The target is a DUF6036 domain-containing protein from Bacteria division WOR-3.

Target sequence: MKIQDIIKALNEEGVTYAVIGGVAVVLYGYVRFTKDIDLIIDFSETNVRRLISALSRLQFQPGVPVNPMDIADAAKRQEWIQEKNAQVVTFYNPHSQLLQIDILLTKSLSEVKTIKQQIDDLEICVVDYDDLIAMKKAVGRPTDLIDVEKLEQIKDA

Starting binder sequence: NSFFFSAEVGENPKAVLAAAERALRERERERERRGGETEEGRIEKEEEDILAFFLNIAKKKGISKFAFDASFQ

Structure prediction before any mutation:
Amino acid sequence: MKIQDIIKALNEEGVTYAVIGGVAVVLYGYVRFTKDIDLIIDFSETNVRRLISALSRLQFQPGVPVNPMDIADAAKRQEWIQEKNAQVVTFYNPHSQLLQIDILLTKSLSEVKTIKQQIDDLEICVVDYDDLIAMKKAVGRPTDLIDVEKLEQIKDA
Amino acid sequence: NSFFFSAEVGENPKAVLAAAERALRERERERERRGGETEEGRIEKEEEDILAFFLNIAKKKGISKFAFDASFQ
Repeated sequence: MKIQDIIKALNEEGVTYAVIGGVAVVLYGYVRFTKDIDLIIDFSETNVRRLISALSRLQFQPGVPVNPMDIADAAKRQEWIQEKNAQVVTFYNPHSQLLQIDILLTKSLSEVKTIKQQIDDLEICVVDYDDLIAMKKAVGRPTDLIDVEKLEQIKDA
Repeated sequence: NSFFFSAEVGENPKAVLAAAERALRERERERERRGGETEEGRIEKEEEDILAFFLNIAKKKGISKFAFDASFQ
């Protein structure tokens, strides 16, 4: 299973998404290893249904015993955030040893600016640079701050 | 045997990219020589596919300046 296959399936199903996190950092010039495909999505029922269809085609399933359509339910997302301290819903493929797909729960796609990038014949929707930096600073883990430092060095050089 | 490659912002990005691609290809050949059928070999192949994609991003976007840190356990 490759990252390109995941993005291609999202595009083919018409999922409204943007790449965030570590893969977005790579797309902006800091090449480092990451096995997580972090996504911010539109939470409409139609879009969540398309997301689940794309992930099911690739044999990705939730890592916890939840109904994945509950991602579209604002009350359910808030329950997970507040009561379980959840930030994402993670999907795994039992035939992929490394790759995970993380769906951000705490922010909707409508709250960020996005751009499209083209790598060969693959179109990748990604969070805007400034919003990526803001998200990394808000989380503020040591790895997030290193990402910011490297990206800012790349931009300034 | 983990893959490790590091480069600083300001180094020659074409030379760094070429060196990283050579290192990745050498790791791929070594894994294929061992058969690659073990769980470790499958993990190594997934890591290599991830890194190959990231190096292709750097190559295709023409990133004139980048940092590169890669290691496997």

Every structure and binding outcome here is predicted by computation, and none is measured.

## Variant 1: D49E and F68I

The binder's helical D49 rests against target K2, and its strand residue F68 against target V31. With D49E and F68I, is binding predicted to be tighter than for the incumbent, the best design so far?

Prediction: No, it is essentially unchanged, and the starting design stays. E49 and I68 keep the same partners, suggesting that a longer acid and a smaller hydrophobic side chain can do the same jobs.

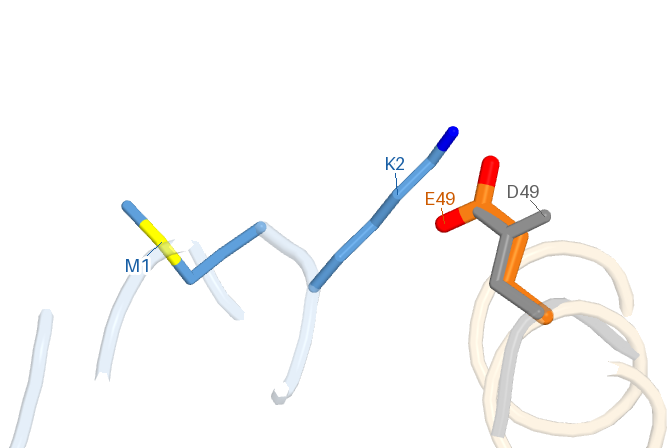
D49E beside target M1 and K2, with the old side chain gray, the new one orange and target residues blue. In every panel, a dashed line is a polar contact in that particular model; the text follows the consensus of the predictions, so the two can differ.

## Variant 2: I63R and A67F

In a binder loop, I63 touches target G29, while A67 touches target Y30 and pairs its backbone with V31. Would I63R with A67F be expected to bind more tightly or more loosely than the incumbent?

Prediction: Neither; it binds about as well and is set aside. R63 adds contact with target Y28 and a hydrogen bond to the L27 backbone. F67 reaches target K150, Q153 and I154, but binder E8 loses its salt bridge to K150, so gains and losses may cancel.

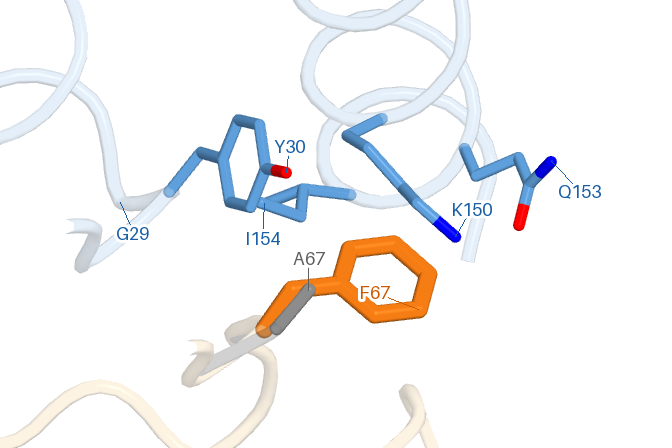
A67F with target G29, Y30, K150, Q153 and I154.

## Variant 3: F53L and K65R

The binder's helical F53 lies against target I3, Q4 and L122, and its loop residue K65 hydrogen-bonds to the target's A157 backbone. Do F53L and K65R make a poorer predicted binder than the incumbent?

Prediction: Yes, a poorer binder. L53 falls short of target L122, and R65 only grazes target I154 and A157. Either the reduced packing or the missing hydrogen bond could be responsible.

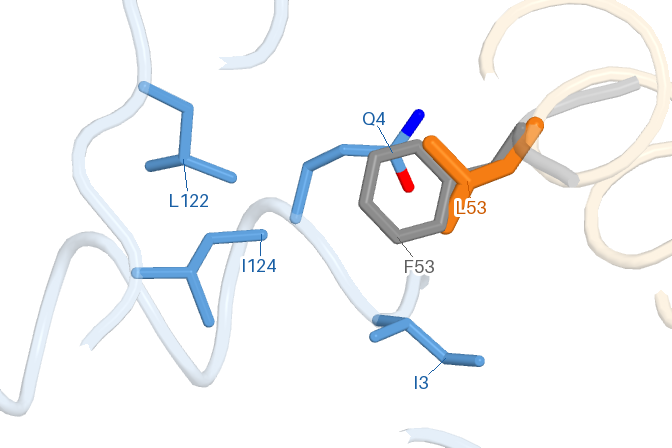
F53L with target I3, Q4, L122 and I124.

## Variant 4: D49N and F54H

On the binder helix, D49 touches target K2, and F54 nestles among target I3, V23, V26, R32, F33 and T34. In what direction, if any, would D49N and F54H move modelled binding?

Prediction: Downward from the incumbent. N49 still meets target K2, but H54 retains only target V26, F33 and T34. A smaller, polar ring probably suits this largely hydrophobic pocket less well, though losing the charge at 49 may also matter.

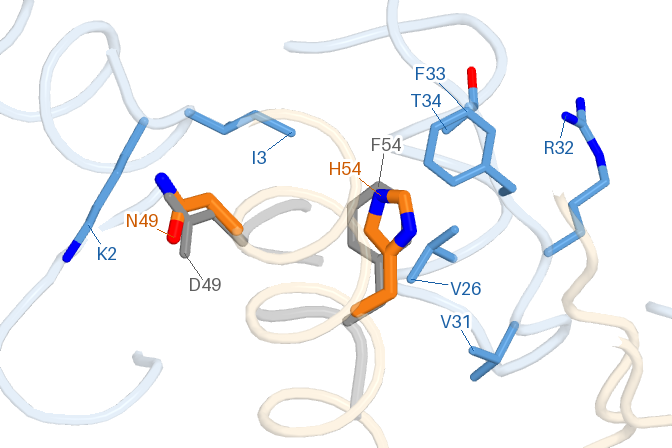
F54H and D49N with target residues including K2, I3, V26, F33 and T34.

## Variant 5: E46S and E47D

The binder's helical E46 hydrogen-bonds to target S96 and the backbone of Q97 and L98, while its neighbor E47 touches target F33 and L98. Is it true that E46S with E47D binds more poorly than the incumbent in the model?

Prediction: No, binding is comparable, and the incumbent stays. S46 keeps only contact with target L98, while D47 gains a salt bridge to target K35. The bridge may compensate, or the lost hydrogen bonds may be worth little.

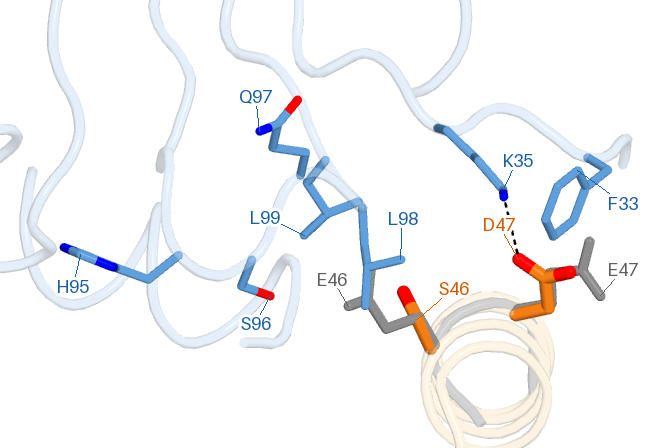
E46S and E47D with target F33, K35 and H95 through L99.

## Variant 6: E39N and F72L

The binder's helical E39 grazes target Q97, and its strand residue F72 leans on target F33. Is the E39N and F72L variant predicted to be worse at binding than the incumbent?

Prediction: No, it is equivalent, and is not kept. N39 has no lasting target contact, and L72 still meets target F33, so that contact seems not to require an aromatic ring.

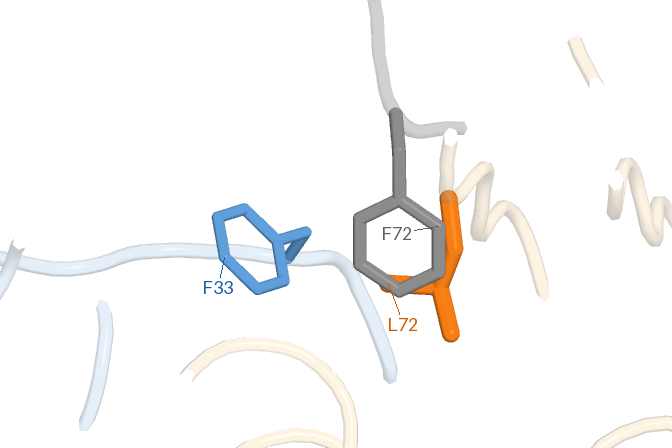
F72L with target F33.

## Variant 7: I63R and F68I

The binder's loop residue I63 touches target G29, and its strand residue F68 touches target V31. Do I63R and F68I together give tighter predicted binding than the incumbent?

Prediction: Yes, this variant binds more tightly and becomes the incumbent. R63 lies along target Y28 and G29 and hydrogen-bonds to the L27 backbone, which an isoleucine side chain cannot do. I68 stays on target V31. The new bond is a plausible cause, but each mutation has already appeared in a neutral pair, so neither earns sole credit.

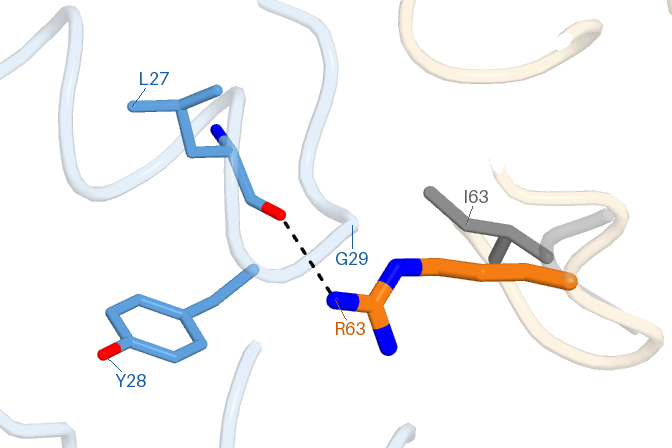
I63R with target L27, Y28 and G29.

## Variant 8: E8Y and E46D

The binder's loop residue E8 forms a salt bridge with target K150, and its helical E46 hydrogen-bonds to the target's S96 to L98 loop. Would E8Y with E46D be expected to bind more tightly or more loosely than the incumbent?

Prediction: More loosely. Y8 gives up the bridge and only brushes target Q153. The shorter D46 merely touches target L98, and binder I43 loses target Q97 and L98. This pair alone cannot show which site matters more.

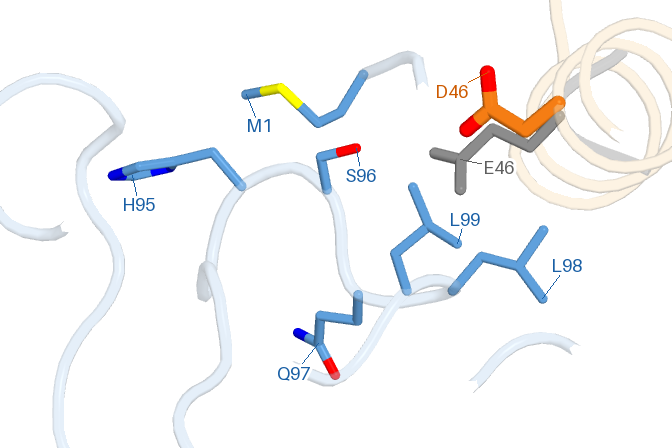
E46D with target M1 and H95 through L99.

## Variant 9: I43R and I68L

The binder's helical I43 sits against target Q97 and L98, and its strand residue I68 against target V31. Do I43R and I68L make a poorer predicted binder than the incumbent?

Prediction: Yes, a poorer binder. Both new residues keep the same partners, so their own contacts do not explain it. Elsewhere, binder F53 loses target L122 and binder F54 loses target V23 and R32, perhaps reflecting a shifted helix.

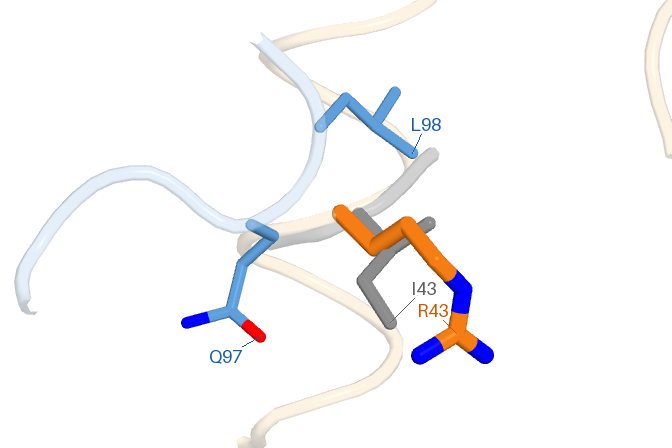
I43R with target Q97 and L98.

## Variant 10: N56H and A58M

On the binder helix, N56 hydrogen-bonds to target D120, and A58 scarcely reaches target V31. In what direction, if any, would N56H and A58M move modelled binding?

Prediction: Upward, and both mutations join the incumbent. H56 keeps the hydrogen bond and also presses against target D120. M58 stretches across target V26, G29 and V31, plausibly filling space that alanine leaves empty. Binder D69 also gains a salt bridge to target K150. Either mutation, or both, may drive the gain.

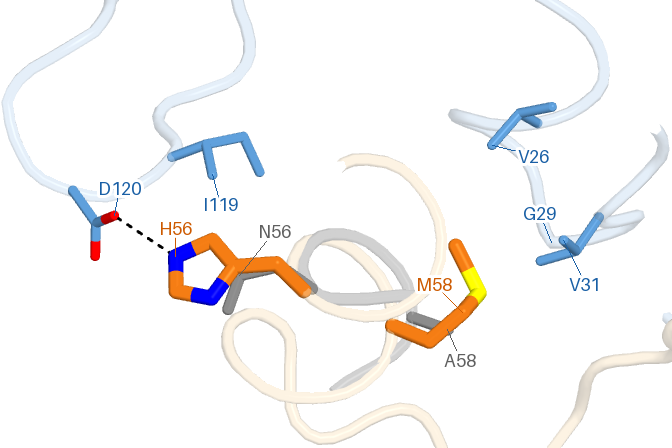
A58M and N56H with target V26, G29, V31, I119 and D120.

## Variant 11: I50L and A67D

The binder's helical I50 contacts target I3, F33 and L99, and its loop residue A67 pairs backbones with target G29 and V31. Is it true that I50L with A67D binds more poorly than the incumbent in the model?

Prediction: Yes, far more poorly. L50 loses target F33. D67 keeps the pairing and forms a salt bridge with target K150, while binder E8 loses its own. The new bridge may simply replace an old one while crowding acids together, and leucine may fit less snugly.

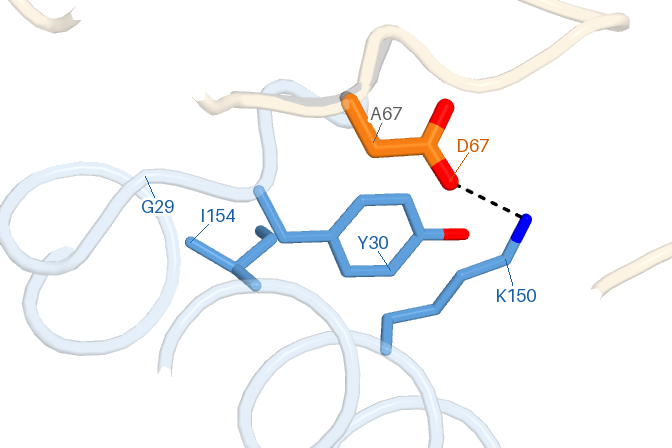
A67D with target G29, Y30, K150 and I154.

## Variant 12: A67V and I68V

Where the binder's loop becomes a strand, A67 pairs backbones with target G29 and V31, and binder I68 rests on that same V31. Is the A67V and I68V variant predicted to be worse at binding than the incumbent?

Prediction: Yes, it is worse. Those contacts persist and V67 adds target Y30 and I154, but binder D69 loses its hydrogen bond to target Y30 and its bridge to K150. Branching at 67 or reduced bulk at 68 may unsettle the strand.

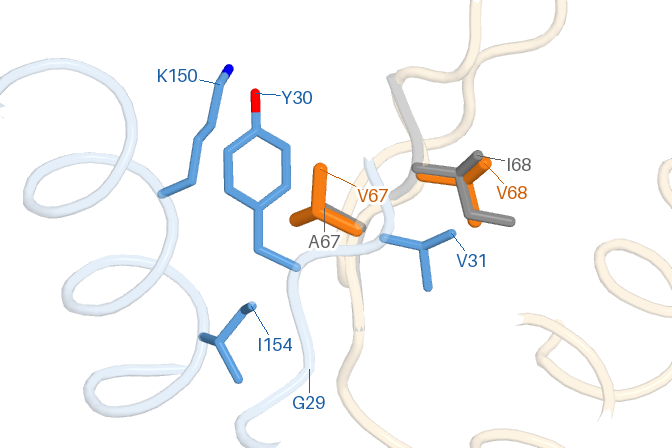
A67V and I68V with target G29, Y30, V31, K150 and I154.

## Variant 13: E46R and F53V

On the binder helix, E46 hydrogen-bonds to the target's S96 to L98 loop, and F53 covers target I3 and Q4. Do E46R and F53V give tighter predicted binding than the incumbent?

Prediction: No; binding is much weaker. R46 touches target L98 and L99 without the hydrogen bonds, V53 loses target I3, and binder I43 and E47 lose their hold on the target loop. Valine is probably too small, and the charge reversal may add to the cost.

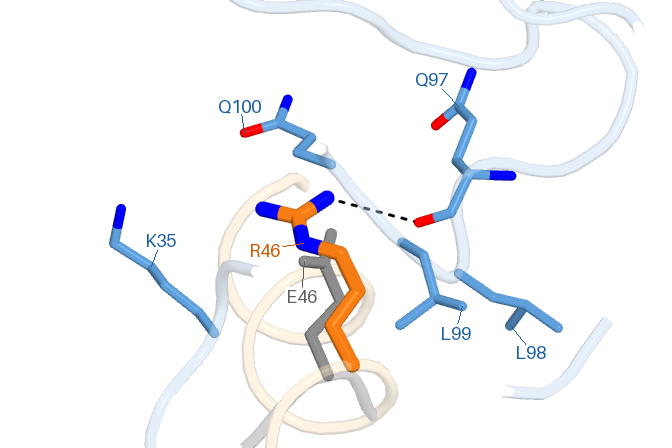
E46R, with the old binder laid onto the new pose, near target K35 and Q97 through Q100.

## Variant 14: E8I and F66L

In the binder's loops, E8 forms a salt bridge with target K150, and F66 lies on target G29. Would E8I with F66L be expected to bind more tightly or more loosely than the incumbent?

Prediction: More loosely. I8 finds no stable partner, and L66 only skims target G29 and I154. Binder D69 also loses its bridge, so stripping target K150 of its acidic partners is a likely cause, alongside thinner packing at 66.

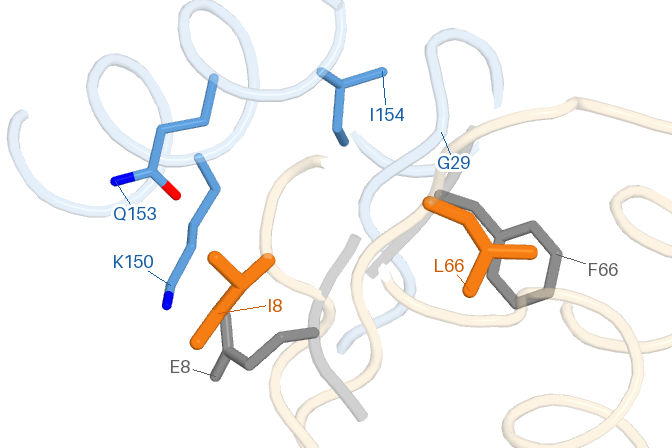
F66L and E8I with target G29, K150, Q153 and I154.

## Variant 15: E39D and E46D

On the binder helix, E39 brushes target Q97, and E46 hydrogen-bonds to the target's S96 to L98 loop. Do E39D and E46D make a poorer predicted binder than the incumbent?

Prediction: No, an equivalent one, which is not kept. D39 makes no steady contact, and D46 touches only target L98. Since E46D is tolerated here, E8Y becomes the likelier cause of the predicted loss in variant 8, although the incumbent has changed since then.

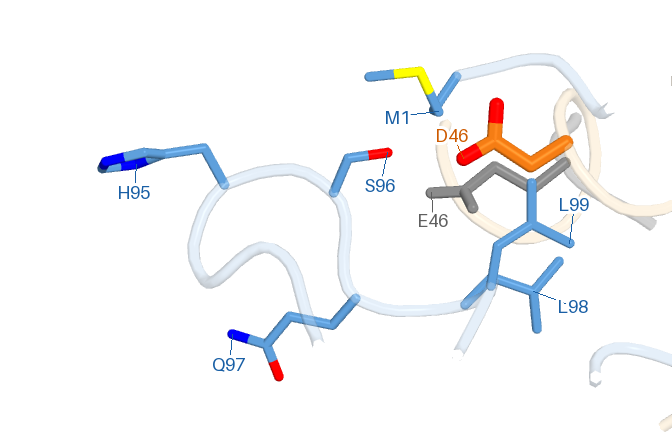
E46D with target M1 and H95 through L99.

## Variant 16: E46A and M58L

The binder's E46 hydrogen-bonds to the target's S96 to L98 loop, and farther along the binder helix M58 spans target V26, G29 and V31. In what direction, if any, would E46A and M58L move modelled binding?

Prediction: It stays put, as does the incumbent. A46 touches only target L98, again suggesting that the hydrogen bonds are dispensable. L58 loses target V26 but still covers G29 and V31, which may be enough.

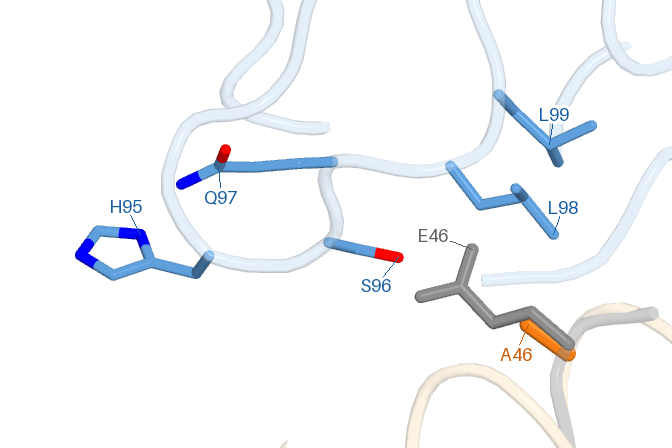
E46A with target H95 through L99.

## Variant 17: R42K and S71T

The binder's helical R42 hardly reaches target Q97, and its strand residue S71 just grazes target F33. Is it true that R42K with S71T binds more poorly than the incumbent in the model?

Prediction: No, binding is comparable, and the incumbent stays. K42 and T71 remain just as peripheral, although binder E39 gains a hydrogen bond to target Q97. Conservative mutations at the rim probably have little to alter.

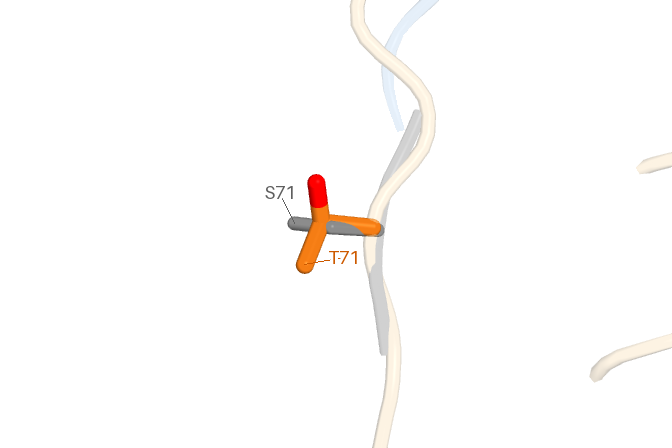
S71T, with no target residue close enough to be drawn.

## Variant 18: E8K and A67F

In the binder's loops, E8 forms a salt bridge with target K150, and A67 pairs backbones with target G29 and V31. Is the E8K and A67F variant predicted to be worse at binding than the incumbent?

Prediction: Yes, far worse. F67 adds contact with target Y30, K150, Q153 and I154, but binder K8 has no steady partner and binder D69 loses its bridge. Target K150 may repel the new lysine. Variant 2, also carrying A67F, loses the E8 bridge without a net penalty, so that loss alone is an incomplete explanation.

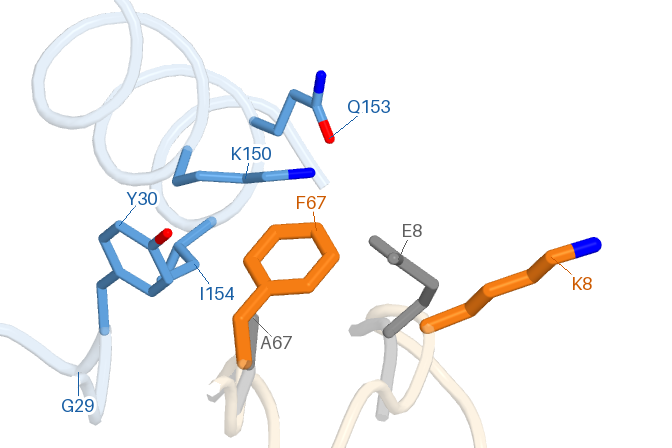
A67F and E8K with target G29, Y30, K150, Q153 and I154.

## What does this target want from a binder?

The best design is variant 10, which carries N56H, A58M, I63R and F68I. It is predicted to bind far better than the start, with a confidently modelled interface.

Final binder sequence: NSFFFSAEVGENPKAVLAAAERALRERERERERRGGETEEGRIEKEEEDILAFFLHIMKKKGRSKFAIDASFQ

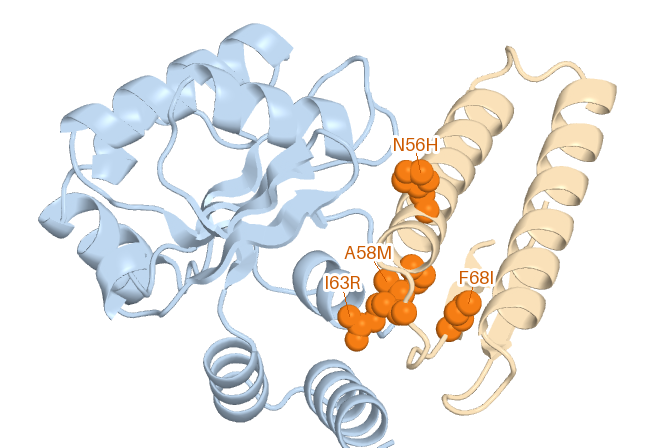
The final complex, with the target pale blue, the binder pale orange and side chains that differ from the start as orange spheres.

The predictions favor a binder helix with a bulky hydrophobic face: I50, F53 and F54 around target I3, I57 on target L27 and I119, and methionine or leucine at 58 over target G29 and V31. Alongside it, binder H56 and K60 offer polar partners to target D120.

In the following loop and strand, they favor R63 bonding to the target backbone near Y28, a small alanine at 67 pairing backbones with the target, and isoleucine at 68 on target V31. They also favor acids at binder 8 and 69, facing target K150. Binder positions 39, 42, 71 and 72 tolerate the modest changes tried, and 46 can accept smaller residues.

Because mutations come in pairs, the warnings are inferences. The predictions argue against shrinking the binder's aromatics at 53, 54 and 66, replacing its acid at 8, or placing arginine at 43 or 46. They also suggest caution with leucine at 50 and with larger residues at 67, where added contacts repeatedly coincide with a lost salt bridge to target K150.